# Fitting a minibinder to a TfoX C-terminal domain

How do you bind a surface where oily side chains sit right beside charges and exposed backbone? Covering a leucine or a tryptophan can pay, but every polar group taken out of water needs a new partner. That is the problem posed by our target, a bacterial TfoX C-terminal domain-containing protein.

Here is the target sequence: MLRKGFQDRTVVSQSKGKLRNIGPVSLKWLVEIGVESVSDLEQIGSVEAFCKVRAMGHNPSLNFLYALEGALLDIDWRELSLEECASLRKSVAGIK

And here is our starting design, a minibinder of 90 residues: NNFEYFDQDPNFDNRFMEFVDERAEEVAQLAKDASLLRAAIEALERLGRKIEERERRKGFSPGEREFVKAHFRMAVREIEKQEARIAAAA

Predicted complex (target, then binder):
Amino acid sequence: MLRKGFQDRTVVSQSKGKLRNIGPVSLKWLVEIGVESVSDLEQIGSVEAFCKVRAMGHNPSLNFLYALEGALLDIDWRELSLEECASLRKSVAGIK
Amino acid sequence: NNFEYFDQDPNFDNRFMEFVDERAEEVAQLAKDASLLRAAIEALERLGRKIEERERRKGFSPGEREFVKAHFRMAVREIEKQEARIAAAA
Repeated sequence: MLRKGFQDRTVVSQSKGKLRNIGPVSLKWLVEIGVESVSDLEQIGSVEAFCKVRAMGHNPSLNFLYALEGALLDIDWRELSLEECASLRKSVAGIK
Repeated sequence: NNFEYFDQDPNFDNRFMEFVDERAEEVAQLAKDASLLRAAIEALERLGRKIEERERRKGFSPGEREFVKAHFRMAVREIEKQEARIAAAA
């Protein structure tokens, strides 16, 4: 459940990997919600990450949602199926 | 596929992109049933016309263009898969 912890974070400066295919603005938004690596993203998933960024008051694009899922799958988001994209979209639409 | 296409664009038209997603999924669902292939093709053609109209009116940013192209191609591929299944059954 909870990303492990406060103590681990205080000693970590470079252990967090760079998220693939995520630009500087998107990365800044992810860091603001505690996501600095693919491992961090795996713990909460693409849908929750998208929704947390949106809840902070940002206006993330659908490209962002699909890029997050692509990062988890280690693929270009354009390789997602229409059914996968629709599932993600419906999931975030059901969350305010 | 450059990071700048995945970075945030404050002018990204999420409402139209959602429309494209939804219509492309509708095409894919219709195409799963051979008896509905004509309907799937007609739905794809309507989507294509809406995309062209939107492009003429406001244009697309590079990210929007890639989004639209990707989803349209996915829908075309589903129709082509069904056409191949029908041809193989004949």

Every structure and binding effect I describe is computed, and none is measured. The binder meets the target with an amino-terminal loop and its first and third helices. All mutations are in the binder, and each trial is compared with the baseline, the best design up to that point.

## The helical face

We look first at asparagine 14 to histidine, and the predicted call is that it greatly reduces binding. Asn14, in the first helix, hydrogen-bonds to the backbone of target Leu62. With histidine, the binder cannot be placed reliably. Perhaps the larger ring cannot meet that backbone as the small amide does.

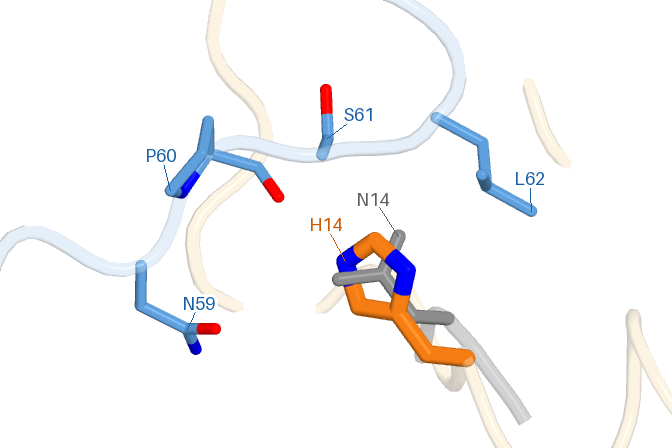
Asparagine 14 to histidine near target Pro60, Ser61 and Leu62, with the old side chain gray, the new one orange and target residues blue. Here and below, any dashes link polar atoms that lie close in one sampled model; the discussion ignores those that don't recur across predictions.

Predicted binding under glutamate 18 to phenylalanine plus alanine 70 to leucine is badly impaired. Glu18 only grazes target Leu62 and Arg89, while Ala70, in the third helix, sits against target Trp77 and Arg78. No dependable complex emerges. Crowding is plausible, but we cannot assign it to either mutation.

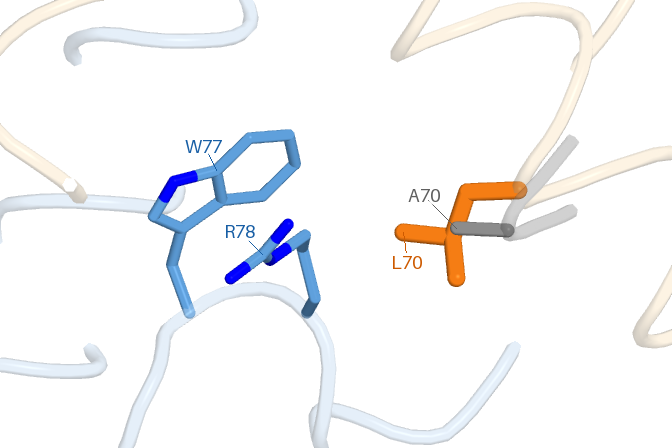
Alanine 70 to leucine beside target Trp77 and Arg78.

Now, when it comes to glutamate 25 to aspartate, predicted binding gets worse. Glu25 lies against target Ala86 and forms salt bridges with target Arg89 and Lys90. Aspartate keeps the charge, yet the binder's position becomes uncertain. It is a methylene shorter and less comfortable in a helix, and either could matter.

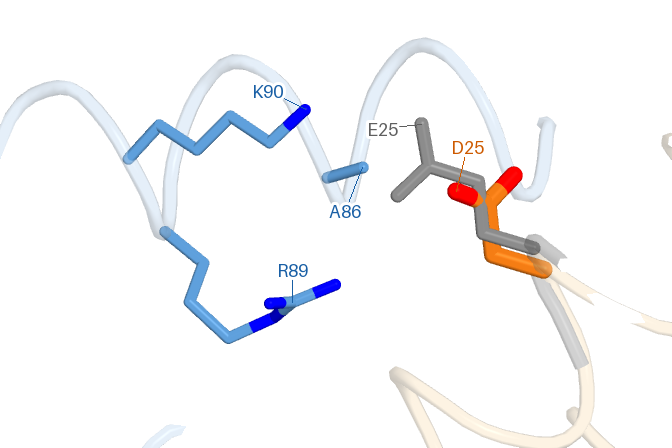
Glutamate 25 to aspartate with target Ala86, Arg89 and Lys90.

## The loop and the flanking side chains

Next is aspartate 7 to leucine with glutamate 18 to methionine. The predicted call is a large loss of binding. Asp7, in the loop, rests on target Gly23 and Val25, and hydrogen-bonds to the backbone of target Val25 and Ser26 and to that serine's side chain. Leucine cannot make such bonds, which may explain why no trustworthy arrangement appears, though the peripheral Glu18 changes too.

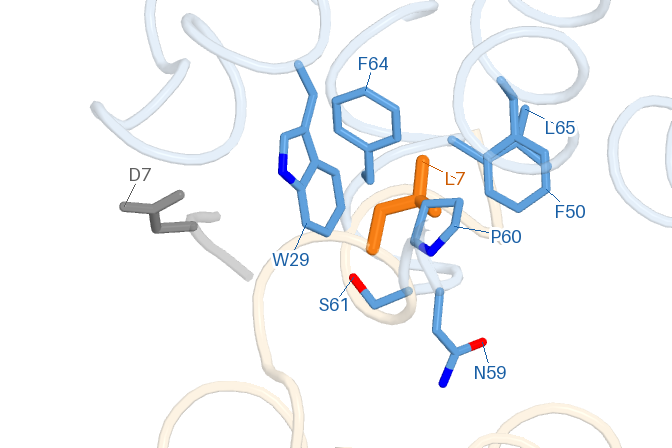
Aspartate 7 to leucine, with the variant laid onto the earlier pose, near target Trp29, Ser61 and Phe64.

Modelled binding under glutamate 66 to arginine is severely impaired. Glu66, in the third helix, forms a salt bridge with target Arg78, and the mutant finds no convincing placement. The natural inference is that we have traded attraction for repulsion.

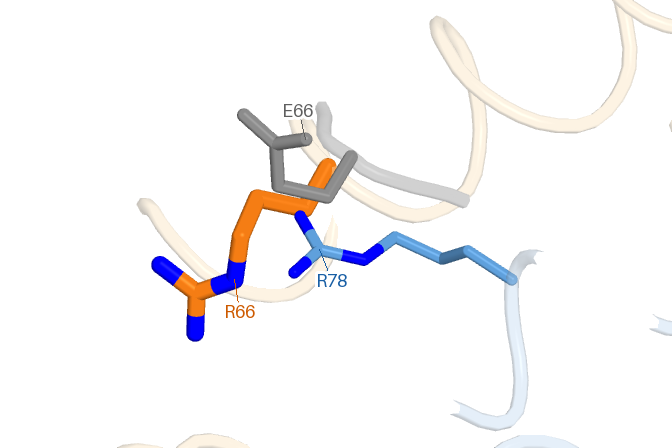
Glutamate 66 to arginine with target Arg78.

When it comes to glutamine 29 to tyrosine, predicted binding gets worse. Gln29 just brushes target Glu83, and the tyrosine finds no lasting partner. Meanwhile binder Met74 trades contact with target Arg78 for target Ser81. The third helix may shift a little, but the local contacts don't explain why.

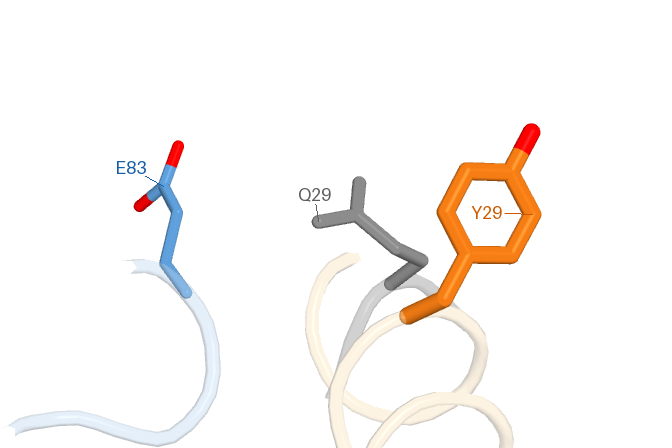
Glutamine 29 to tyrosine near target Glu83.

Take glutamine 8 to asparagine, which is predicted to reduce binding. Both amides nestle against target Val25, Trp29 and Phe64 and hydrogen-bond to target Ser26. Only glutamine also bonds to the backbone of target Ser61, so its extra reach appears to count.

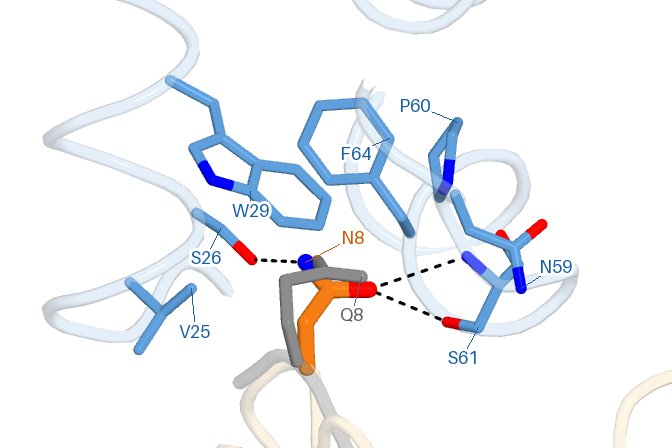
Glutamine 8 to asparagine among target Val25, Ser26, Trp29, Ser61 and Phe64.

Predicted binding under aspartate 7 to asparagine plus glutamate 22 to lysine is heavily impaired, and the complex is left ill-defined. Asparagine removes the charge from Asp7's hydrogen-bonding group. Lysine puts a positive charge where Glu22 skims target Arg89. Either could hurt, and this trial cannot separate them.

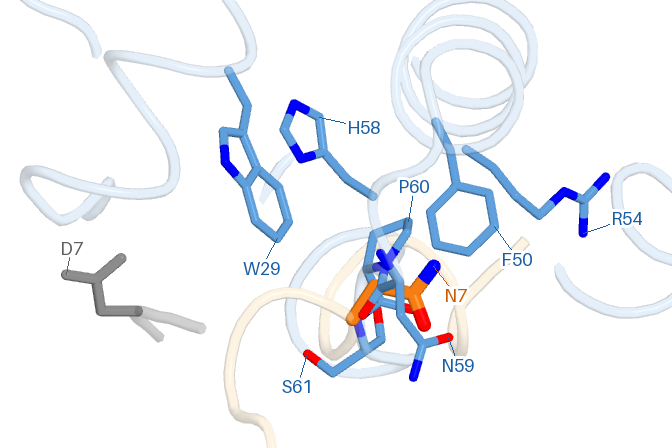
Aspartate 7 to asparagine, with the variant laid onto the earlier pose, near target Trp29, Pro60 and Ser61.

As for alanine 75 to leucine, predicted binding stays about where it was. The leucine turns a glancing touch on target Leu82 into real packing, but binder His71 loses contact with target Tyr66. Gain and loss may cancel, and we keep the starting design.

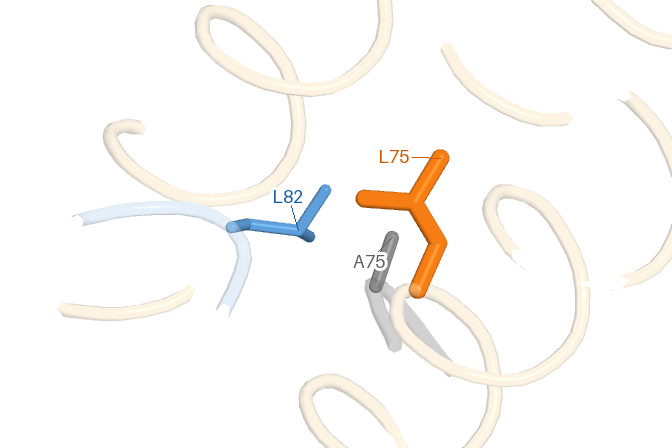
Alanine 75 to leucine beside target Leu82.

## The amino terminus and the start of the first helix

We turn to phenylalanine 6 to arginine, and the predicted call is a steep drop in binding. Phe6 leans on target Trp77, whereas the arginine variant has no clear docking position. A flexible, charged side chain is probably a poor substitute for a ring that may also help shape the loop.

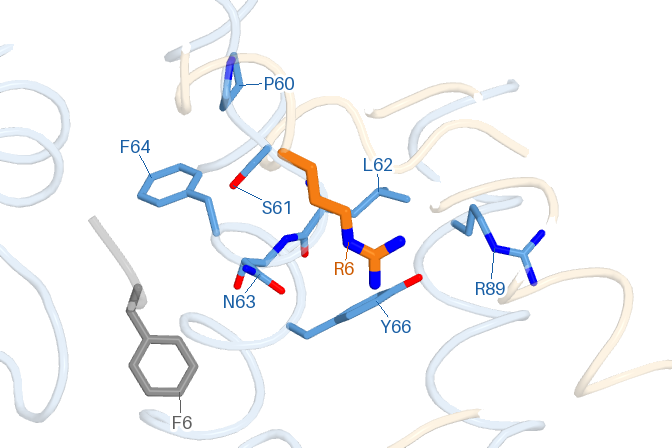
Phenylalanine 6 to arginine, with the variant laid onto the earlier pose, near target Leu62, Asn63 and Tyr66.

Predicted binding under phenylalanine 3 to tyrosine is improved. Phe3 makes only faint contact with target Arg20 and Asn21, and the tyrosine makes no persistent contact, so the interface doesn't explain the gain. Tyr3 goes into the baseline.

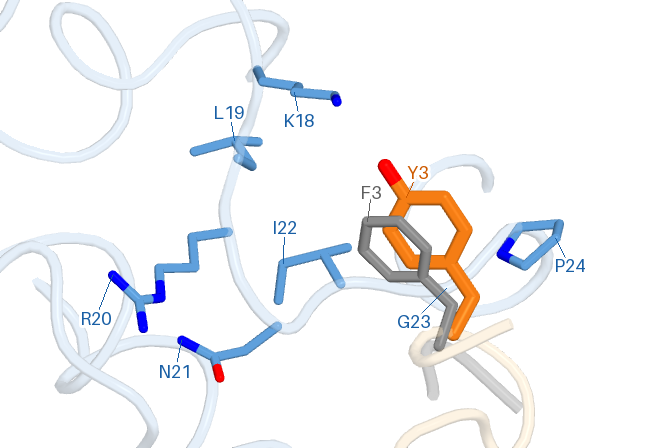
Phenylalanine 3 to tyrosine near target Arg20 and Asn21.

Now, with tyrosine 5 to asparagine and aspartate 7 to methionine, predicted binding gets much worse. Tyr5 has no stable target partner in this baseline, while methionine gives up Asp7's hydrogen bonding. The binder's placement becomes unreliable. I suspect position 7, but Tyr5 could be supporting the loop.

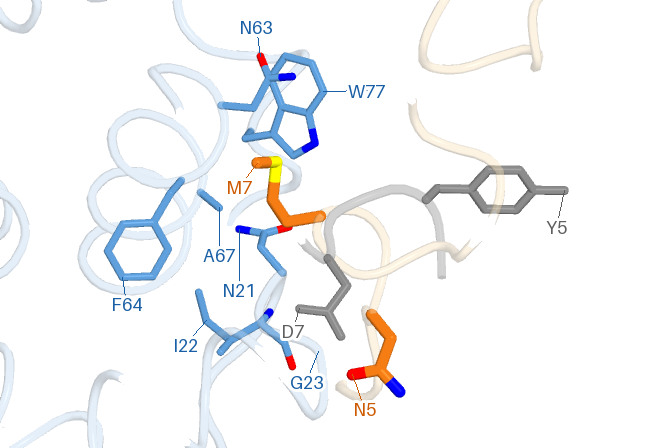
Tyrosine 5 to asparagine and aspartate 7 to methionine, with target Asn21, Gly23, Phe64 and Trp77.

We look again at asparagine 14 to histidine, now alongside Tyr3, and it is predicted to reduce binding sharply. In this baseline Asn14 sits against target Ser61, and histidine again yields no credible complex. Since the bond to target Leu62 isn't evident here beforehand, size or shape may be the more general problem.

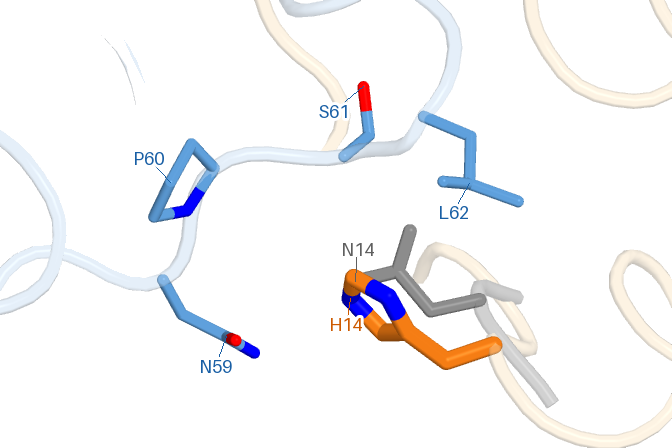
Asparagine 14 to histidine with target Asn59, Pro60, Ser61 and Leu62.

## Around the target's Tyr66 and Ser26

Computed binding under glutamate 18 to isoleucine plus histidine 71 to methionine is improved. Glu18 grazes target Leu62, and isoleucine lightly touches both that residue and target Arg89. His71 contacts target Tyr66, Trp77 and Leu82, whereas methionine keeps just Tyr66. Less polar side chains may suit this oily neighbourhood, though neither mutation can take the credit alone. Both join the baseline.

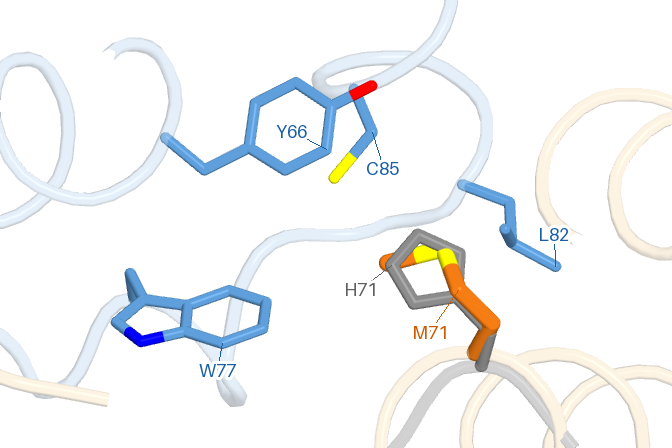
Histidine 71 to methionine among target Tyr66, Trp77, Leu82 and Cys85.

When it comes to aspartate 7 to asparagine by itself, predicted binding gets worse. The residue leaves the target's Gly23 to Ser26 stretch and lies against target Phe64. Binder Gln8 loses its bond to target Ser26, and binder Asn14 its bond to the backbone of target Leu62. That stretch begins a helix, where backbone NH groups typically lack partners, so a carboxylate probably caps it better than a neutral amide.

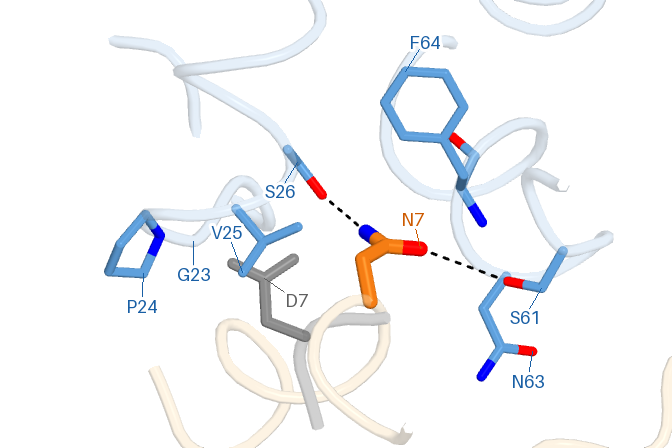
Aspartate 7 to asparagine with target Gly23, Val25, Ser26 and Phe64.

Then we have aspartate 7 to threonine, with a predicted call of greatly reduced binding. Threonine still bonds to target Ser26, but the backbone bonds vanish. Binder Gln8 lets go of that serine, binder Asp21 of target Leu62, and binder Phe67 of target Trp77. A hydroxyl seems unable to hold the loop in register, and the disturbance reaches the helices.

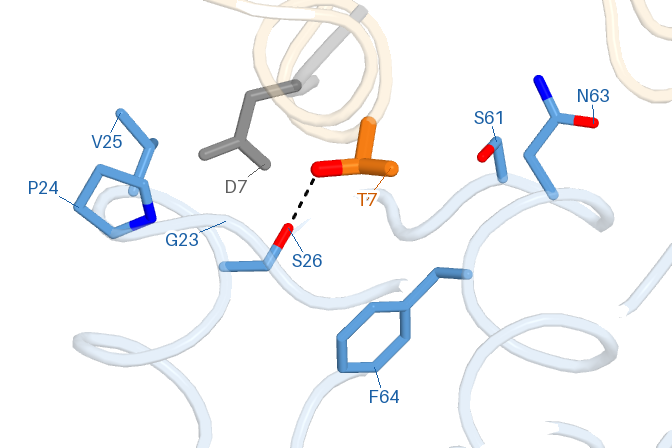
Aspartate 7 to threonine with target Gly23, Pro24, Val25 and Ser26.

Predicted binding under aspartate 21 to tryptophan plus alanine 24 to methionine is strongly impaired. Asp21 touches target Leu62, hydrogen-bonds to target Tyr66 and pairs with the charge of target Arg89. Ala24 fits against target Leu82. The variant cannot be docked with confidence, and lost polar pairing, added bulk or both could be responsible.

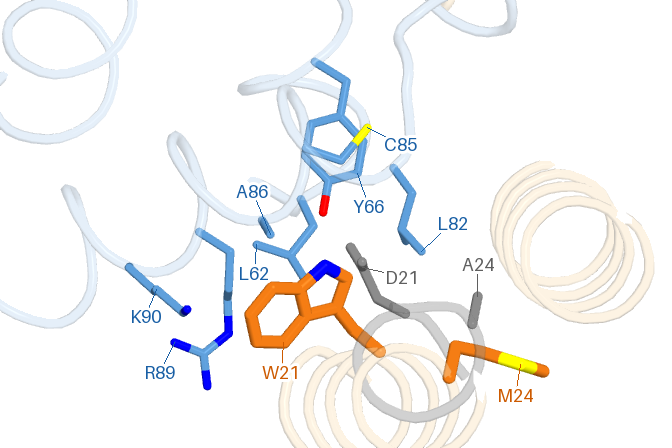
Aspartate 21 to tryptophan and alanine 24 to methionine, with target Leu62, Tyr66, Leu82 and Arg89.

## The loop beside the target's Asn21 and Gly23

Now, when it comes to glutamate 4 to alanine, predicted binding gets better. Glu4 has no consistent target contact, and alanine merely brushes target Asn21. Farther along, binder Asn14 gains contact with target Lys96. The loop may settle differently, though these contacts explain little. Ala4 enters the baseline.

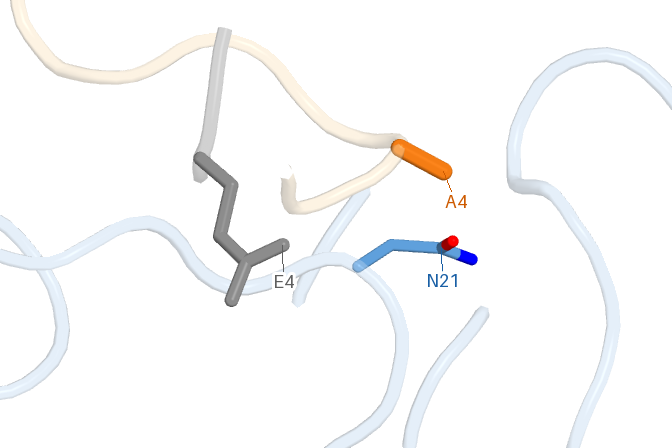
Glutamate 4 to alanine near target Asn21, with the old binder laid onto the new pose.

We look at aspartate 7 to glycine, and the predicted call is far weaker binding. The hydrogen bonds to target Val25 and Ser26 disappear, leaving slight contact with target Trp29 and Ser61. Binder Phe6 gains contact with target Trp77, but binder Gln8 loses target Trp29 and the Ser61 backbone, and binder Asn14 loses the backbone of target Pro60. Without the carboxylate, and with added flexibility, the loop presumably slips.

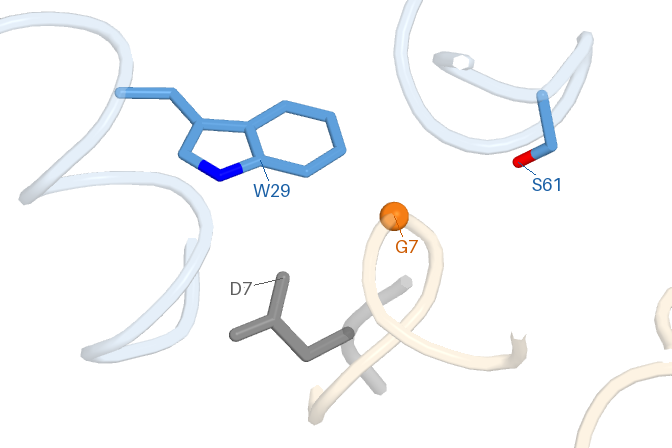
Aspartate 7 to glycine near target Trp29 and Ser61, with the old binder laid onto the new pose.

## What this target wants

The best design carries Tyr3, Ala4, Ile18 and Met71. It is predicted to bind far better than the start, with a confidently modelled interface.

Its sequence is: NNYAYFDQDPNFDNRFMIFVDERAEEVAQLAKDASLLRAAIEALERLGRKIEERERRKGFSPGEREFVKAMFRMAVREIEKQEARIAAAA

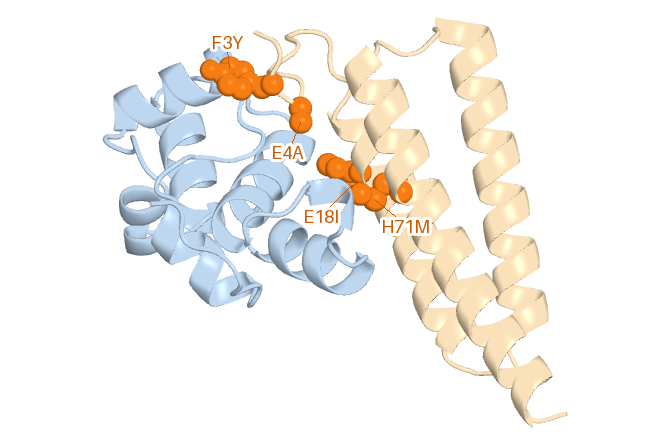
The whole final complex, with the target pale blue, the binder pale orange and side chains that differ from the start as orange spheres.

In the binder's loop, the predictions favor aspartate at position 7, capping the target helix at Val25 and Ser26, and glutamine at 8, long enough to reach target Ser61. Just beyond, they favor a compact asparagine at 14, which in this design bonds to the backbone of target Pro60, Leu62 and Lys96.

On the binder's helices, they favor acids facing the target's basic residues: Glu25 for Arg89 and Lys90, Glu66 for Arg78 and, less directly tested, Asp21 for Arg89 and Tyr66. The target's oily patch of Leu62, Tyr66, Trp77 and Leu82 is covered by binder Phe67, Met71 and Met74, with small alanines at 24 and 70. Binder Ile18 lies against target Ile95, although its predicted benefit is established only together with Met71. Tyrosine at 3 and alanine at 4 are also favored, for reasons the contacts leave open.

The predictions argue against replacing binder Asp7, shortening Gln8 or Glu25, putting histidine at 14 or tyrosine at 29, and placing arginine at 6 or 66. They also counsel caution about extra bulk at 21, 24 and 70, where the evidence comes only from paired mutations.